The starting design is a 71-residue minibinder against a DUF3846 domain-containing protein from Bifidobacterium. It lays its third helix across the target and runs the loop that follows alongside one of the target's strands. Every structure and change in binding described here is a computational prediction, with no experimental measurement behind it.

Target: MNGTINILAIKPGEQPERLTIDNTLEAKQKLVGGYIEAFGLMDGACIYCNEEGKIDGMPLNRGITMNDATGEDGDELVEIMAGTFIICGFNPDSGEDTSLTPQQAEYWMRRFHEPETFVQTMDGSIHAIPIR

Starting design: MKPLTEHAERAIEVLARIAREFPNARDVALELIREIRENGDDRDRDELRYYLIRRLRDYIPKGKTFKIRLD

Modelled complex:
Amino acid sequence: MNGTINILAIKPGEQPERLTIDNTLEAKQKLVGGYIEAFGLMDGACIYCNEEGKIDGMPLNRGITMNDATGEDGDELVEIMAGTFIICGFNPDSGEDTSLTPQQAEYWMRRFHEPETFVQTMDGSIHAIPIR
Amino acid sequence: MKPLTEHAERAIEVLARIAREFPNARDVALELIREIRENGDDRDRDELRYYLIRRLRDYIPKGKTFKIRLD
Repeated sequence: MNGTINILAIKPGEQPERLTIDNTLEAKQKLVGGYIEAFGLMDGACIYCNEEGKIDGMPLNRGITMNDATGEDGDELVEIMAGTFIICGFNPDSGEDTSLTPQQAEYWMRRFHEPETFVQTMDGSIHAIPIR
Repeated sequence: MKPLTEHAERAIEVLARIAREFPNARDVALELIREIRENGDDRDRDELRYYLIRRLRDYIPKGKTFKIRLD
């Protein structure tokens, strides 16, 4: 299915932005600045991020928690996104990317509203710290 | 058996690994292998990779990065 979808784009150091983009690989790769990789979020949402973002030294952006991924309790980081990433929905029956529902968009806008920085503590663990 | 591109052959190898590693993805991965072998595949590498991501992402345990490499 072609057409457009309503998504969120999250750039390092910025608040999330609502965008309408073509529902194509090209549009998504243009936003993340390279080849995409997927990371599943709770309730039928999906992240696309740059497959090589960390390797290419892109700025660290947001930490992703167990709760973000699964909906279950847990604030431990399971991933750190580097560079711009986007959030869209998907249809589990067809496998197609879809617009975020208004509820999904509002939820993820709030969740990633504050840009983050990352600090490593003495035991080697990394923590995401909201900026402002 | 139809001749396949290198990246389509690589996709079959990756799908076989996914089928072994992720029980919930096994049936879909095997279906995709059969689809590629029986019908061939004329997508370029990036489009095939994108298709596989979309077909498989709901069957991989959450909390993990889902990567497919066809190079």

On the binder's helix, Tyr50 rests against the target's Leu25 and Ile36, while Arg49, Arg54 and Arg57 form salt bridges with the target's Glu51, Glu96 and Asp97, respectively. In the binder's loop, Thr65 lies against the target's Glu37 and Phe39, and Phe66 makes a backbone hydrogen bond with the target's Ala38. Each mutant is built on and compared with the reference, meaning the best design so far.

## Arg54Tyr, Arg57Trp and Phe66Val

The first mutant combines Arg54Tyr, Arg57Trp and Phe66Val, and it comes out far behind in the prediction. No reliable bound arrangement emerges. Aromatic rings cannot replace the salt bridges that the two arginines make with the target's Glu96 and Asp97, which is a likely cause, although this mutant cannot separate the three substitutions.

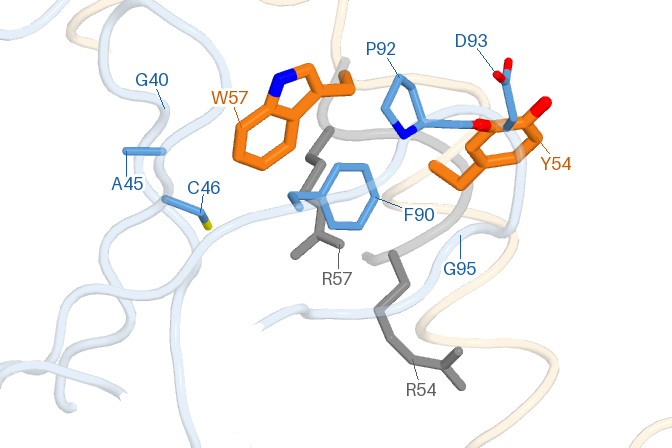
Arg57Trp and Arg54Tyr near the target's Cys46, Phe90 and Gly95, with old side chains in gray, new ones in orange and target residues in blue. Throughout, dashed lines are the polar contacts of just the one model drawn; the description keeps to bonds found in a majority of the models.

## Asp58Phe

With Asp58Phe, predicted affinity is essentially unchanged. The aspartate, on the binder's third helix, sits against the target's Phe90, and the phenylalanine reaches both Phe90 and Pro92. A ring seems a natural partner for these nonpolar residues, but the added contact brings no clear benefit, so the starting design remains the reference.

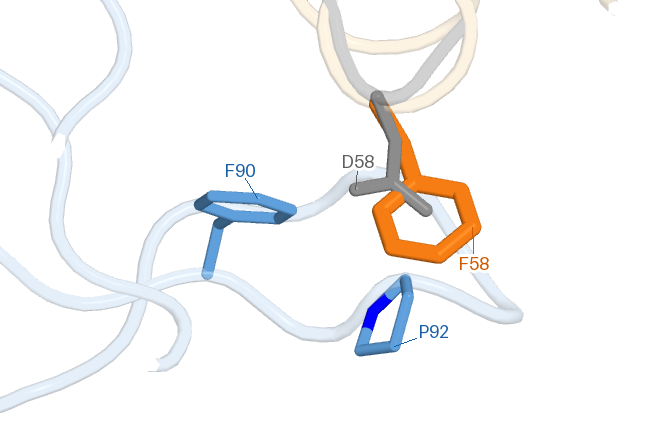
Asp58Phe beside the target's Phe90 and Pro92.

## Arg57Tyr

Arg57Tyr is predicted to weaken binding. The arginine does several jobs on the target: it pairs with Asp97, lies against Phe90, and hydrogen-bonds to Tyr48 and the backbone of Gly95. Tyrosine keeps the Phe90 contact and finds the target's Gly40, Cys46 and Ala45 backbone, while neighbouring contacts shift. These gains apparently do not repay the loss of arginine's charge and hydrogen bonds.

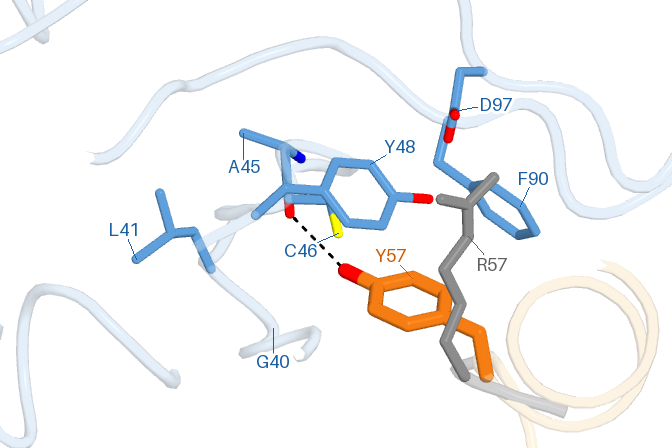
Arg57Tyr among the target's Gly40, Ala45, Cys46, Tyr48, Phe90 and Asp97.

## Tyr50Arg

Predicted affinity is far lower with Tyr50Arg, and the binder can no longer be placed with confidence. Tyrosine suits this site in two ways, covering the target's Leu25 and Ile36 with its ring and hydrogen-bonding to Lys28 and Asp97. Arginine probably fits the nonpolar patch poorly, and it would bring a positive charge close to that of Lys28.

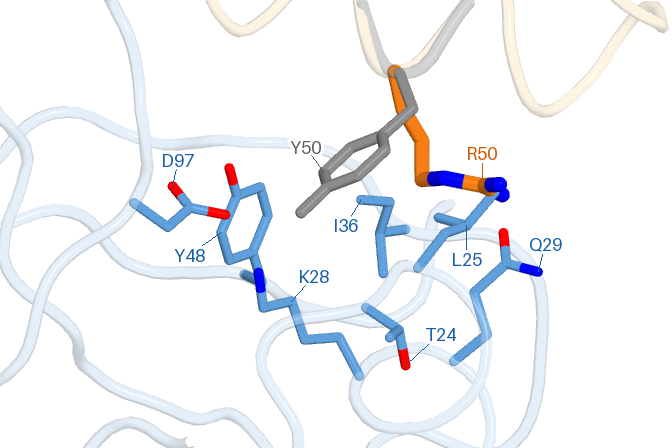
Tyr50Arg, laid onto the reference's pose, near the target's Leu25, Lys28, Ile36 and Asp97.

## Lys67His

In the binder's loop, Lys67His leaves the prediction about where it was. Histidine stays against the target's Glu37 and trades lysine's salt bridge for a hydrogen bond, while the backbone bond from the binder's Phe66 to the target's Ala38 disappears. A full positive charge seems unnecessary at position 67.

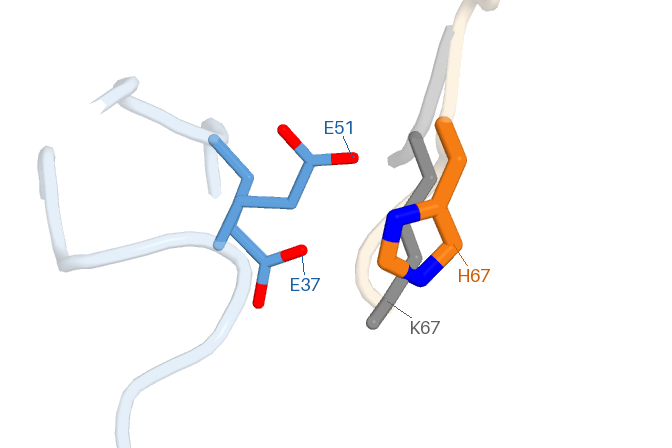
Lys67His next to the target's Glu37 and Glu51.

## Asp46Val, Lys62Gln and Arg69Asn

Together, Asp46Val, Lys62Gln and Arg69Asn are predicted to weaken binding greatly. In the reference, Asp46 on the helix touches the target's Tyr35, and in the loop Lys62 touches the target's Thr70 and Arg69 pairs with its Glu51. The mutant has no dependable bound structure, so it is unclear which change does the damage.

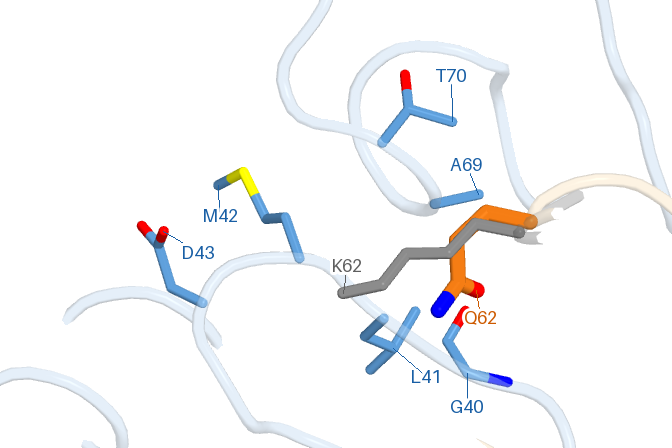
Lys62Gln with the target's Leu41, Asp43, Ala69 and Thr70.

## Arg54Asn

Arg54Asn alone puts the design far behind in the prediction, again without a trustworthy placement. Asparagine is short and neutral, so it cannot reproduce arginine's salt bridge to the target's Glu96. That pairing looks important, and its loss may also account for much of the first mutant's result.

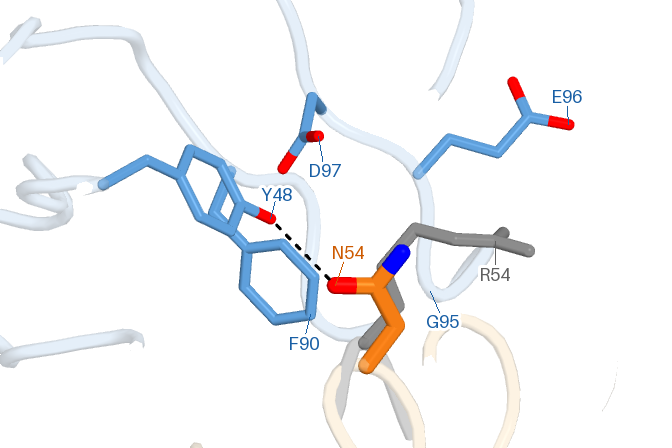
Arg54Asn near the target's Phe90, Gly95, Glu96 and Asp97.

## Glu47Leu, Lys67His and Arg69Glu

The mutant carrying Glu47Leu, Lys67His and Arg69Glu comes out level in the prediction. Leu47 only grazes the target's Leu25, where the glutamate sat more closely, and His67 lies against the target's Glu37 and Glu51. Reversing the charge at position 69 removes its salt bridge to Glu51 and leaves it without a lasting partner. That bridge appears dispensable, at least alongside these other changes.

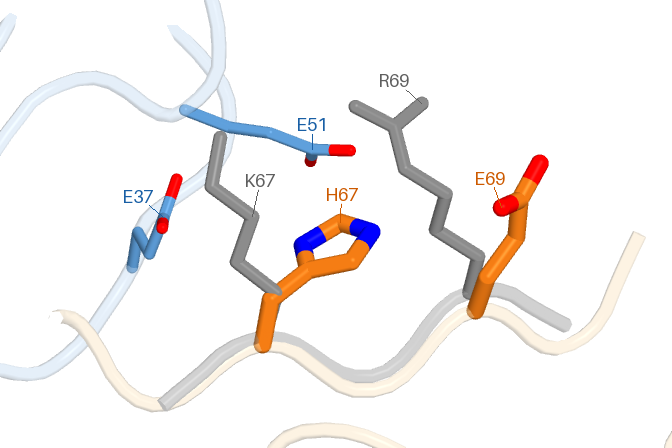
Lys67His and Arg69Glu with the target's Glu37 and Glu51.

## Arg49Val, Gly63Ala and Phe66Val

Combining Arg49Val, Gly63Ala and Phe66Val makes little difference to predicted affinity. Val49 gives up arginine's bonds to the target's Glu51 and Ile36 backbone. In the loop, Ala63 settles against the target's Met66 and Val78, and Val66 keeps the bond to Ala38, which needs only main-chain atoms. The binder's Ile53 also gains contact with the target's Ile36, and Arg69 with its Glu52, so gains may be offsetting losses.

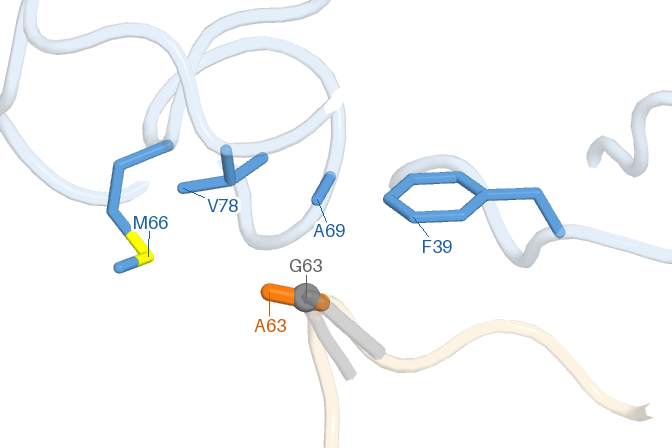
Gly63Ala beside the target's Phe39, Met66, Ala69 and Val78.

## Lys2Arg, Ile12Val and Asp58Ala

Predicted binding holds steady with Lys2Arg, Ile12Val and Asp58Ala. Position 2, near the binder's N-terminus, and position 12, in its first helix, have no persistent target contact before or after. Ala58 touches the target's Pro92 instead of Phe90, and the loop loses some contact with Glu37 and Ala38. Position 58 seems tolerant, and the reference is still the starting design.

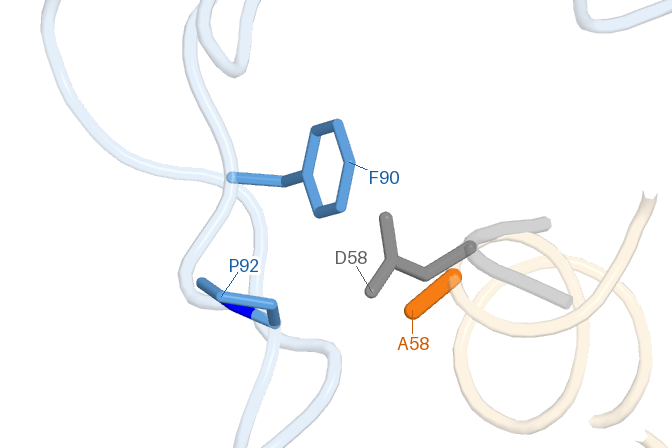
Asp58Ala near the target's Phe90 and Pro92.

## Asp58Phe, Lys62Pro and Thr65Ile

Asp58Phe, Lys62Pro and Thr65Ile together come out ahead in the prediction, and this mutant becomes the reference. Phe58 covers the target's Phe90 and Pro92, Pro62 keeps lysine's contact with Thr70, and Ile65 adds Glu79 to threonine's contacts with Glu37 and Phe39.

Proline may stiffen the loop, and isoleucine offers a more nonpolar surface to the target's Phe39. Since Asp58Phe alone changes little, the loop substitutions probably contribute, but neither can be credited individually.

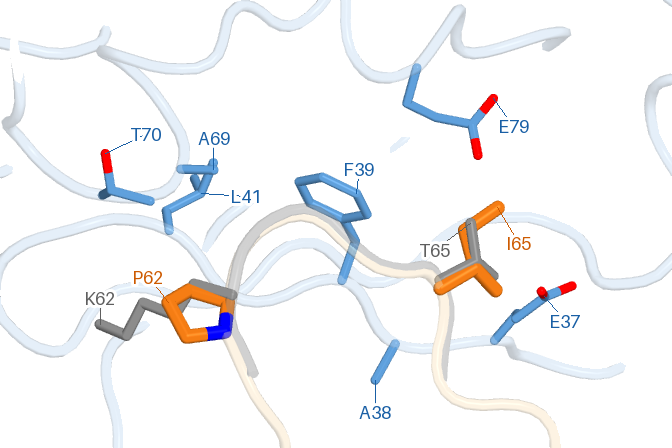
Thr65Ile and Lys62Pro with the target's Glu37, Phe39, Thr70 and Glu79.

## Ala16Gln

Predicted affinity is higher with Ala16Gln, which is carried into the reference. The position lies in the binder's first helix, and neither alanine nor glutamine keeps in touch with the target. The contacts do not explain this gain.

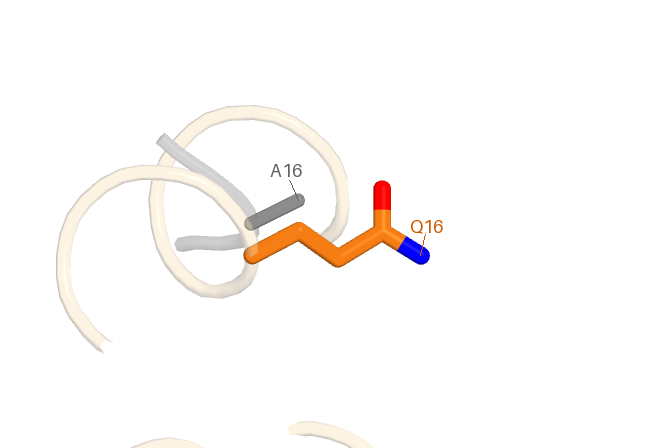
Ala16Gln, with no target residue close enough to be drawn.

## Lys67Asn

Lys67Asn is predicted to strengthen binding and joins the reference. Just before this substitution, the lysine merely rests against the target's Glu37, whereas asparagine hydrogen-bonds to both Glu37 and Glu51. Its short amide may fit these two acids better than a long, flexible chain does. Other shifts could also matter: the binder's Arg69 regains its bridge to Glu51, and Asp46 picks up the target's Leu25 and Gln29, though contacts with Thr24 and Ala69 are lost.

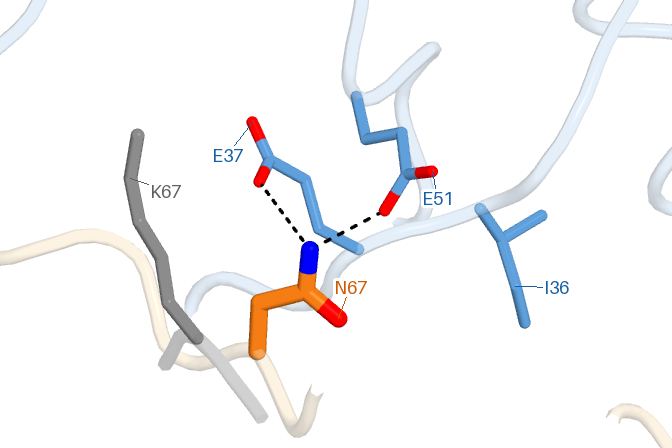
Lys67Asn beside the target's Ile36, Glu37 and Glu51.

## His7Arg, Gly63Arg and Ile65Ala

With His7Arg, Gly63Arg and Ile65Ala, the design falls far behind in the prediction. Position 7, in the first helix, stays off the interface, and Arg63 reaches the target's Met66 and Val78. Ala65 only brushes Glu37 and Phe39 and loses Glu79, while hydrogen bonds from the binder's Asn67 to Glu37 and Asp46 to Gln29 vanish. Losing isoleucine's bulk is a plausible cause, but replacing a flexible glycine with arginine could also strain the loop.

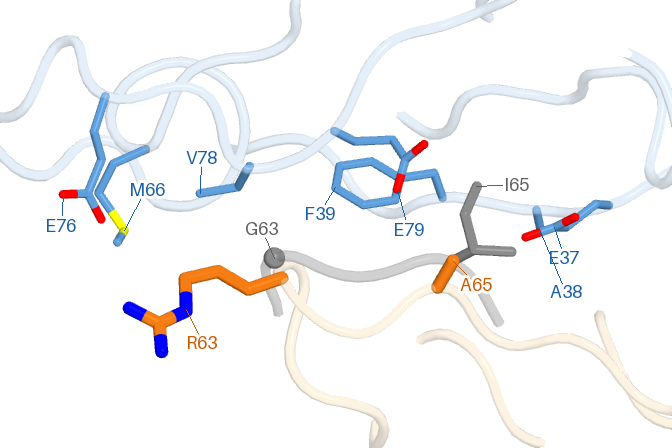
Ile65Ala and Gly63Arg among the target's Glu37, Phe39, Met66, Val78 and Glu79.

## Tyr50Glu

Tyr50Glu sharply lowers predicted affinity and leaves no convincing bound arrangement. Glutamate has no ring to lay over the target's Leu25 and Ile36, and it may be repelled by Asp97. With both a positive and a negative replacement faring badly, the site seems to depend on tyrosine's mix of nonpolar surface and uncharged hydrogen bonding.

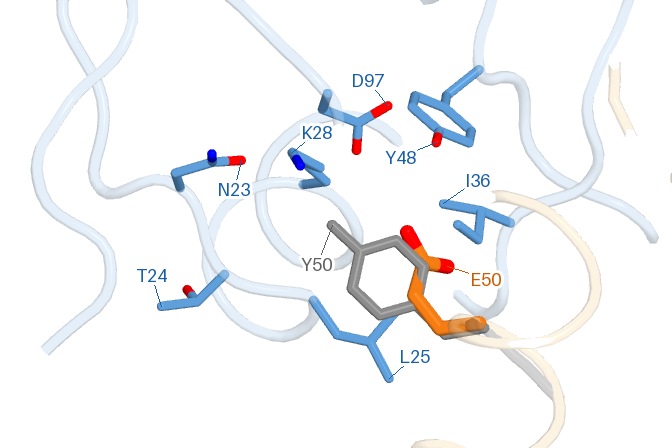
Tyr50Glu, laid onto the reference's pose, near the target's Leu25, Lys28, Ile36 and Asp97.

## Ile53Ala

Ile53Ala is predicted to weaken binding severely, and the binder's position becomes uncertain. This isoleucine on the third helix only skims the target's Ile36 and Ala38, so its direct contacts hardly explain so large an effect. It may fill space at the interface or support the binder's own fold.

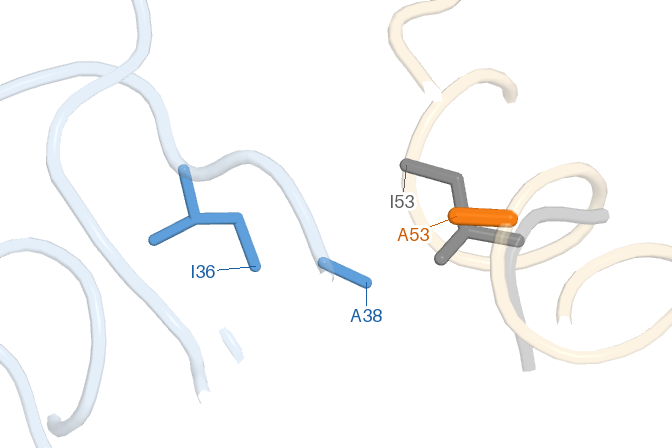
Ile53Ala next to the target's Ile36 and Ala38.

## The resulting design

The best design overall is the Lys67Asn mutant, which also carries Ala16Gln, Asp58Phe, Lys62Pro and Thr65Ile. It comes out far ahead of the start in the prediction, with a confidently modelled interface.

Final design: MKPLTEHAERAIEVLQRIAREFPNARDVALELIREIRENGDDRDRDELRYYLIRRLRFYIPPGKIFNIRLD

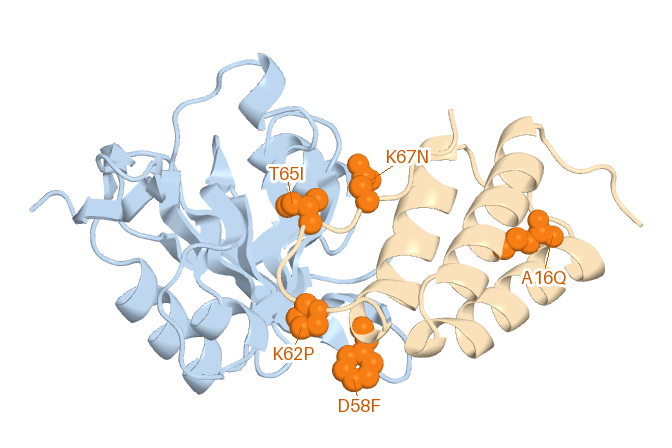
The whole final complex, with the target in pale blue, the binder in pale orange and side chains that differ from the start as orange spheres.

## What this target wants

The predictions favor a binder helix with tyrosine at position 50, over the target's Leu25 and Ile36, and a bulky nonpolar residue such as isoleucine at 53. They also favor arginines at 54 and 57, long and positive enough to pair with the target's Glu96 and Asp97.

In the binder's loop, they favor a compact hydrogen-bonding asparagine at 67 for the target's Glu37 and Glu51. Proline at 62 and isoleucine at 65 help as a set with phenylalanine at 58, and glutamine at 16 helps for reasons the contacts do not reveal. Binder positions 47, 49, 58, 66 and 69 accept change in at least some combinations.

The predictions argue against a charge at 50, shrinking 53 to alanine, and neutral replacements for the arginines at 54 and 57. Two combinations are also best avoided, although the culprit in each is unknown: Asp46Val with Lys62Gln and Arg69Asn, and His7Arg with Gly63Arg and Ile65Ala.